Student: Let's start with the surface the binder covers. The target is a Bacteroides protein of the TIGR01784 transposase/invertase family, possibly a single domain of it.
Target sequence: MTKVEKEAYYRHLDNIVILRDNINTERAEGRAEGRAEGRAEGEKLKQTEIARNMKNMGMDVGTIAAITGMTEEEINKI
Starting binder, 81 residues: MSAEEQLEYALEQVNIVVRALARYARSKPDNSDDDIDLYVRIIRANADSGAKDIDDPEDRRAVRDEATEGAESLVRAIRSR

Predicted starting complex, target first:
């Protein structure tokens, strides 16, 4: 990885950290519209994996639902 | 997926779970020490899962550091209420 590529890479990581700082107000409103469909699918996959990790920890379905916003039915199908 | 895409995926997954826990913790009148311990464990488990297929040790460290920073930020936000 060249110096230029490395610097761009670290700027990317910094942008992810900045997005995290708005924990209580974060919205997806500022995303590029042309990529919204791909991002929606990627977010669903990440949400499912997060719920699966909670199930593997032995958490009850009701608590998983409250945290993730998924229904208990959806969580049981994982 | 490229190495860069794997890292971005894992970092975004950490960010998503931290935000979900922040929203959940805010919806509760109180968060006990046991609640806070649970949130930290969830964040760490998610980071470990997201990093499990990443070969580059610097990238794995970046995911774990993001999880540590996210957990610390969440705990501070809960305790400053």
């Amino acid at each position: 990885m060249t110096k230029v590529e490395k610097e761009a890479y670290y700027r990317h990581l910094d942008n992810i950290v900045i997005l995290r700082d708005n924990i209580n107000t974060e919205r997806a409103e500022g995303r590029a519209e042309g990529r919204a469909e791909g991002r929606a699918e990627g977010e669903k996959l990440k949400q499912t994996e997060i719920a699966r990790n909670m199930k593997n920890m032995g958490m009850d379905v009701g608590t998983i639902a409250a945290i993730t916003g998924m229904t208990e039915e959806e969580i049981n199908k994982i | 997926m490229s190495a860069e895409e794997q890292l971005e995926y894992a970092l975004e997954q950490v960010n998503i779970v931290v935000r979900a826990l922040a929203r959940y913790a805010r919806s509760k009148p109180d968060n006990s020490d046991d609640d806070i311990d649970l949130y930290v464990r969830i964040i760490r488990a998610n980071a470990d899962s997201g990093a499990k297929d990443i070969d580059d040790p610097e990238d794995r460290r970046a995911v774990r550091d993001e999880a540590t920073e996210g957990a610390e930020s969440l705990v501070r936000a809960i305790r400053s209420r």
Which part of the target does this binder sit on?

Tutor: It covers a mostly helical surface with a greasy center and a charged rim. The target's Ile50, Met54, Met57, Met59, Ala66 and Ile67 supply the nonpolar part, while its Arg20, Lys46 and Glu49 supply charge, and Asn53 offers hydrogen bonds. The binder's helix 1 lays Leu7, Tyr9, Leu11, Glu12, Gln13, Asn15, Ile16, Val17, Leu21 and Tyr24 along this surface. Its helix 2 adds Leu38, Ile42 and Ala45 near the methionines, plus Asn46 and Ser49, which hydrogen-bond to the target's Asn53, Ser49 also reaching Glu49. All of this, structures and outcomes alike, comes from a prediction model, and no experiment has confirmed any of it.

Student: The first design changes isoleucine 16 to leucine, in the middle of helix 1. How does it do?

Tutor: The substitution is predicted to be neutral, so the template stays as it was. Ile16 rests on the target's Lys46 and Ile50, and Leu16 rests on the same two residues after a small shift in pose. The likely reason is that both side chains are nonpolar and equal in size, so the target's Ile50 keeps a greasy partner.

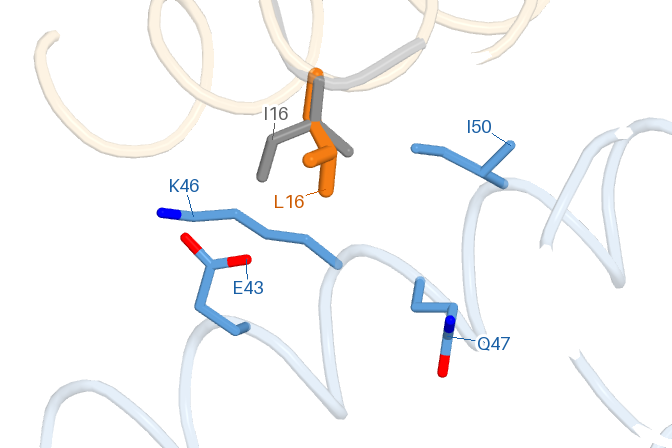
Isoleucine 16 to leucine, with the old side chain in gray, the new one in orange and the target's Glu43, Lys46, Gln47 and Ile50 in blue. Dashes in these pictures mark polar contacts in a single prediction; the description keeps to bonds found in a majority of the models.

Student: Next, asparagine 15 to aspartate, one position earlier on helix 1. Does a negative charge matter there?

Tutor: Predicted affinity barely moves, and the template is kept. Asn15 lies against the target's Arg20. Asp15 keeps that contact, adds a salt bridge to Arg20 and hydrogen-bonds to the target's Asn24. Opposite charges should suit each other, yet the new contacts bring no predicted gain, and the model doesn't show why.

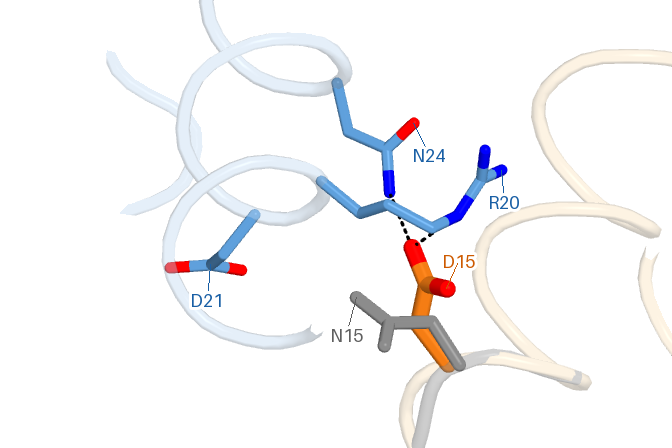
Asparagine 15 to aspartate, beside the target's Arg20, Asp21 and Asn24.

Student: Now a design with four substitutions: glutamate 4 to lysine, tyrosine 9 to tryptophan, arginine 26 to leucine and lysine 52 to leucine. The first three are on helix 1, the last on helix 2. What happens?

Tutor: The design underperforms the template in silico by a wide margin and is dropped. In the template, Tyr9 lies on the target's Lys46 and Lys52 has a slight contact with the target's Glu49, while Glu4 and Arg26 have no lasting contact. For the variant, the model can't settle on a trustworthy binding arrangement, so its new contacts can't be read. Two charged residues become leucine, which may leave more grease exposed, but with four changes at once no single one can be blamed.

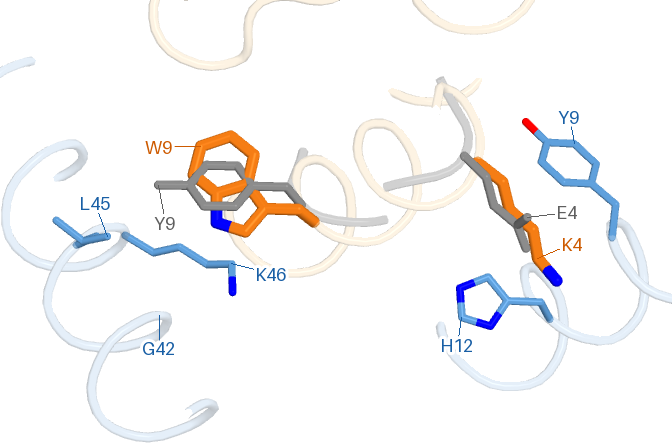
Tyrosine 9 to tryptophan and glutamate 4 to lysine, near the target's Tyr9, His12, Gly42, Leu45 and Lys46.

Student: What about glutamate 66 to tyrosine, on helix 3?

Tutor: That one is predicted to be neutral, and the template doesn't change. Glu66 only grazes the target's Val17, and Tyr66 makes no steady contact with the target at all. Losing so slight a touch probably costs little.

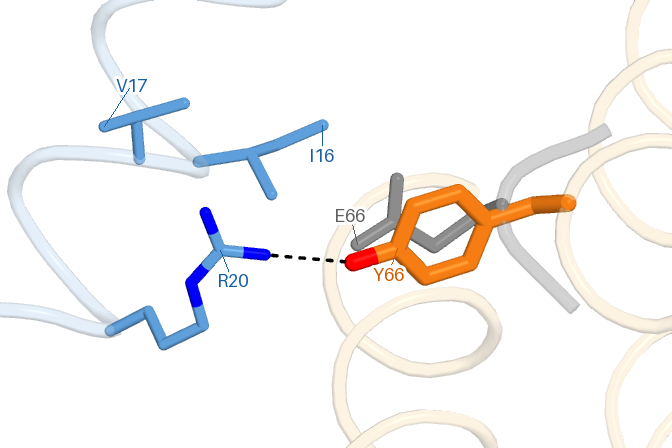
Glutamate 66 to tyrosine, near the target's Ile16, Val17 and Arg20.

Student: Another group of four: glutamate 5 to aspartate and glutamate 12 to aspartate on helix 1, with arginine 76 to glutamate and alanine 77 to serine on helix 3. Does the set help?

Tutor: Predicted affinity rises, and all four substitutions are carried into the template. Only position 12 touches the target. Glu12 lies on the target's Lys46 and forms a salt bridge with it; Asp12 keeps both and adds a salt bridge to the target's Arg31. An acid facing two basic residues is sound chemistry and may contribute. Still, the four changes were never separated, so the credit belongs to the set.

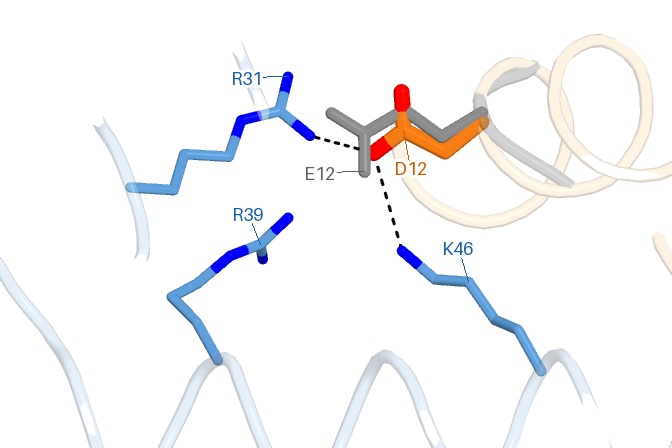
Glutamate 12 to aspartate, beside the target's Arg31, Arg39 and Lys46.

Student: From that template, arginine 26 to alanine, toward the end of helix 1?

Tutor: It is predicted to make no real difference, and the template keeps its arginine. Neither Arg26 nor Ala26 holds a steady contact with the target. The long charged side chain seems to be doing little for binding here, so trimming it has little to disturb.

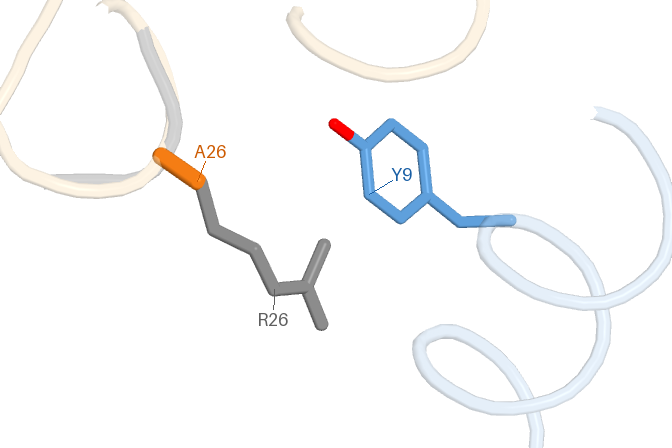
Arginine 26 to alanine, with the target's Tyr9 nearby.

Student: Alanine 22 to lysine, also on helix 1. Could a longer, charged side chain find something to hold?

Tutor: The prediction is neutral, and the template stands. Neither Ala22 nor Lys22 contacts the target steadily. Elsewhere the shifted pose lets the binder's Arg23 side chain hydrogen-bond to the backbone of the target's Ile67, and sets the binder's Asn46 against the target's Ile50 and Asn53. Those extra contacts don't translate into a predicted gain.

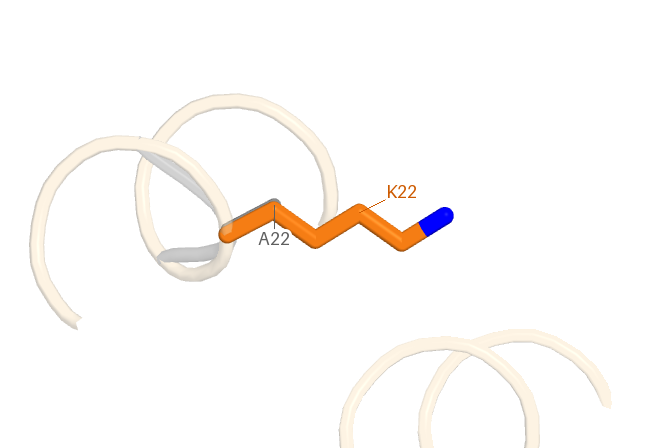
Alanine 22 to lysine, where no target residue is close enough to be drawn.

Student: And the same alanine 22 to asparagine, which is polar but uncharged?

Tutor: Again the substitution is predicted to be neutral, and alanine stays in the template. Asn22 finds no steady partner on the target either. Small, charged and polar side chains all fare alike here, which suggests that position 22 lies outside the working interface.

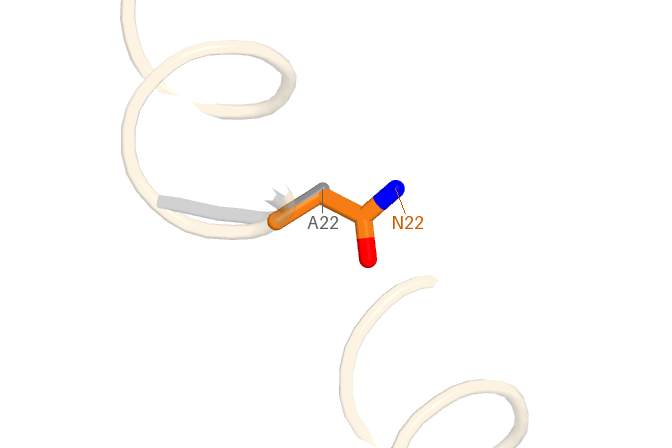
Alanine 22 to asparagine, again with no target residue close enough to be drawn.

Student: Tyrosine 24 to histidine, then, farther along helix 1. Both are ring side chains; is that enough?

Tutor: No, predicted affinity falls, and the template keeps Tyr24. Both side chains lie on the target's Ala66 and Ile67, so the list of contacts doesn't show the loss. A plausible reason is that histidine's ring is smaller and more polar, a weaker match for two nonpolar neighbors.

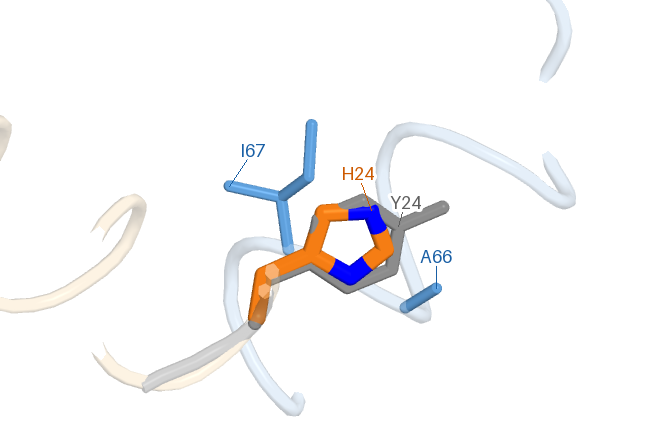
Tyrosine 24 to histidine, against the target's Ala66 and Ile67.

Student: The next design combines tyrosine 9 to glutamate, glutamine 13 to alanine and arginine 19 to alanine on helix 1 with glutamate 66 to glutamine on helix 3. How does that come out?

Tutor: It underperforms the template in silico and isn't kept. Glu9 trades Tyr9's packing on the target's Lys46 for a salt bridge to it, while the binder's Asp12 loses its own bridge to that same lysine. Gln13 rests on the target's Glu49 and Ile50, whereas Ala13 only skims Lys46 and Ile50. Arg19 moves from the target's Asp21 to Leu13 on becoming alanine, and Gln66 lacks the salt bridge that Glu66 has with the target's Arg20. Two acids competing for one lysine may be part of the problem, but the four effects can't be separated.

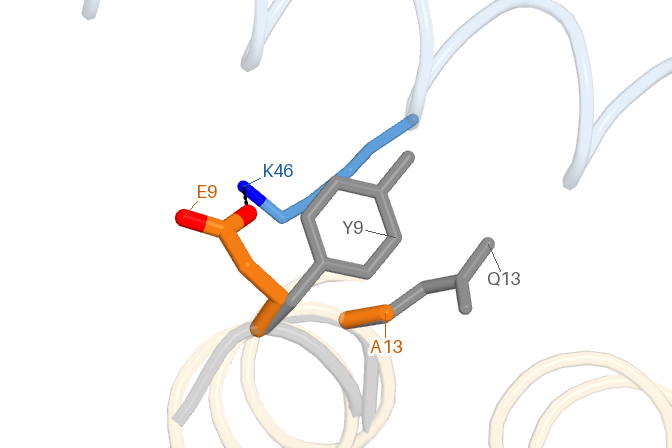
Glutamine 13 to alanine and tyrosine 9 to glutamate, around the target's Lys46.

Student: Here is another set: tyrosine 9 to proline, valine 17 to asparagine and arginine 19 to lysine on helix 1, and isoleucine 42 to leucine on helix 2. What does the model say?

Tutor: Predicted affinity falls sharply, and the template is unchanged. The binder takes up a different pose. Pro9 and Lys19 have no steady contact with the target, where Tyr9 had Lys46 and Arg19 had Asp21. Val17 leaves the target's Ile50, and Asn17 lies on Ile67 instead. Ile42 covers the target's Met54, Met57 and Met59, but Leu42 ends up on Ile67. Proline commonly disrupts helices, so it is a reasonable suspect, though not a proven one in a group of four.

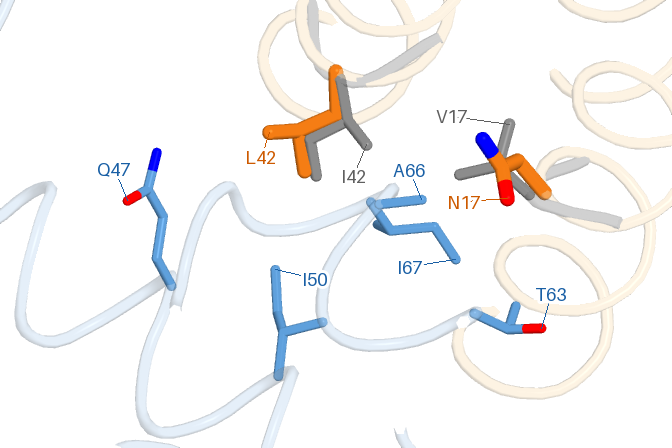
Isoleucine 42 to leucine and valine 17 to asparagine, near the target's Gln47, Ile50, Thr63, Ala66 and Ile67.

Student: Position 42 on its own, then: isoleucine to methionine. Does a flexible side chain suit a patch full of methionines?

Tutor: It is predicted to be strongly deleterious, so Ile42 stays. The contacts don't explain this. Met42 still covers the target's Met54, Met57 and Met59 and even reaches Ile67, while the binder's Tyr24 and Asn46 gain contacts too. One possibility is that the longer, floppier side chain fits less well, but the contacts can't confirm it.

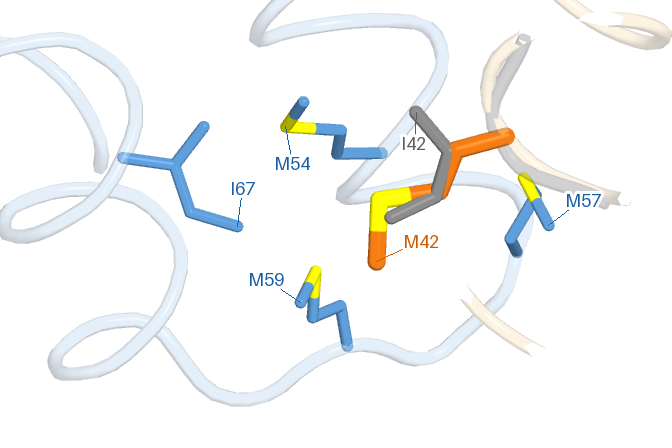
Isoleucine 42 to methionine, with the target's Met54, Met57, Met59 and Ile67.

Student: Alanine 45 to valine, one turn farther along helix 2?

Tutor: This design outperforms the template in silico, and Val45 is carried forward. Ala45 has only a light touch on the target's Asn53 and Met57, while Val45 packs firmly against both. The binder's Asn46 also settles on the target's Ile50 and Asn53. The gain probably comes from a larger nonpolar side chain giving Met57 more to rest on.

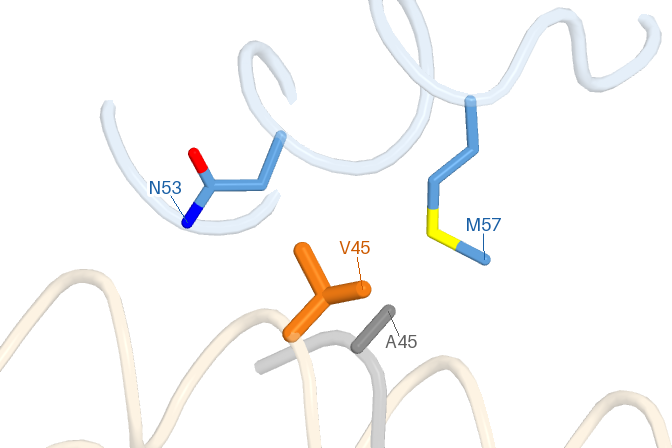
Alanine 45 to valine, beside the target's Asn53 and Met57.

Student: Back to helix 1, with glutamine 13 to valine. What does losing the polar group do?

Tutor: The substitution is predicted to be beneficial, and Val13 joins the template. Gln13 rests on the target's Ile50; Val13 rests on both Ile50 and Lys46, and the binder's Tyr9 now also meets the target's Glu49. A nonpolar side chain is likely a better companion for Ile50 than a polar amide.

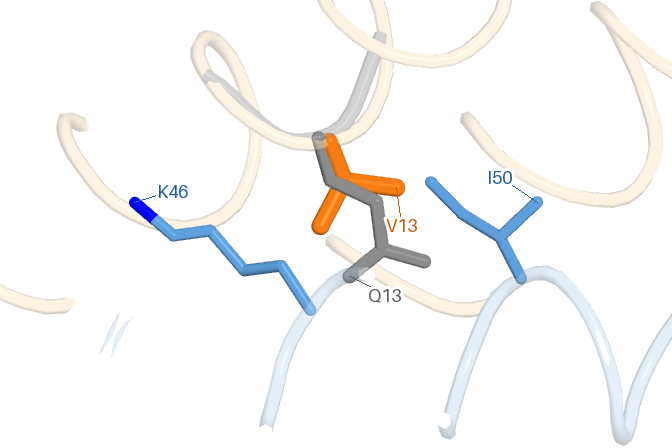
Glutamine 13 to valine, beside the target's Lys46 and Ile50.

Student: Glutamate 4 to glutamine, near the start of helix 1?

Tutor: Predicted affinity stays about level, and the template keeps Glu4. Neither side chain touches the target steadily, so removing the charge has little to act on.

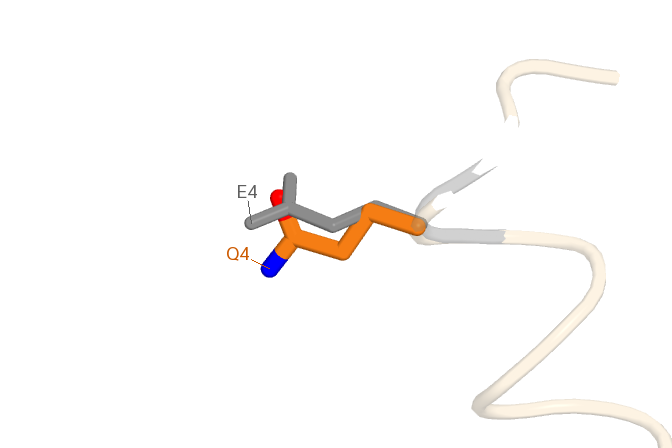
Glutamate 4 to glutamine, with no target residue close enough to be drawn.

Student: And arginine 23 to isoleucine, on helix 1?

Tutor: It too is predicted to be neutral, and Arg23 remains. Neither Arg23 nor Ile23 has a steady contact with the target. A greasy side chain probably gains nothing without a greasy partner.

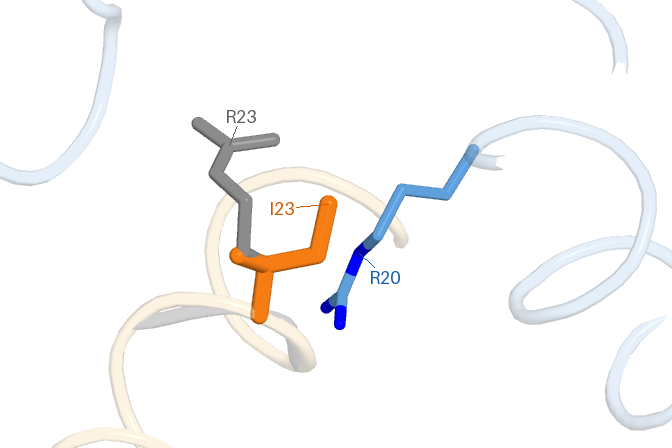
Arginine 23 to isoleucine, with the target's Arg20 nearby.

Student: Which design is the best overall, then?

Tutor: It is the template that carries Asp5, Asp12, Val13, Val45, Glu76 and Ser77, and its predicted affinity is far above that of the starting design.
Best design: MSAEDQLEYALDVVNIVVRALARYARSKPDNSDDDIDLYVRIIRVNADSGAKDIDDPEDRRAVRDEATEGAESLVESIRSR

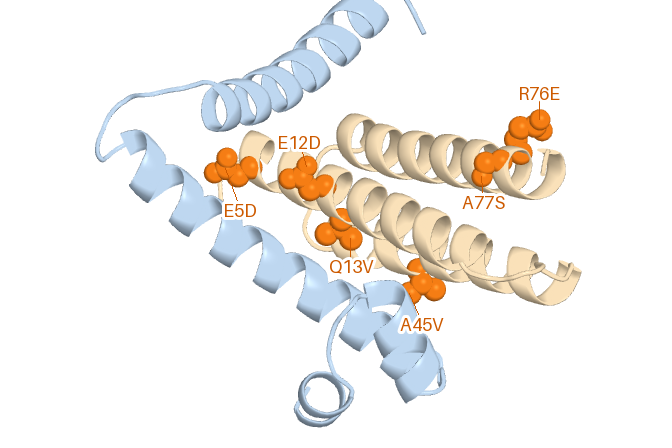
The whole final complex, with the target in pale blue, the binder in pale orange and the side chains that differ from the start as orange spheres.

Student: What does this target want from a binder?

Tutor: The predictions favor nonpolar side chains over the greasy center. Valine at 13 and 45 has the clearest support, since each was tested alone. Position 16 accepts isoleucine or leucine against the target's Ile50. Position 42 calls for isoleucine over the target's methionines: methionine alone is predicted to be much worse, and leucine appears only in a failed group. Position 24 favors tyrosine over histidine beside Ala66 and Ile67.

At the rim, an acid at 12 suits the target's Lys46, and in the final model Asp12 also bridges Arg20. Whether aspartate beats glutamate there is unsettled. Tyr9 is worth keeping, as tryptophan, glutamate and proline all appear in designs that fare worse, though never alone. Asn46 and Ser49 hydrogen-bond to the target's Asn53 and were never varied.

Positions 4, 22, 23 and 26 tolerate the single changes tried, so they offer little leverage on binding. The predictions advise against polar side chains facing the greasy center, and against counting contacts as proof: methionine 42 gains some and still does far worse.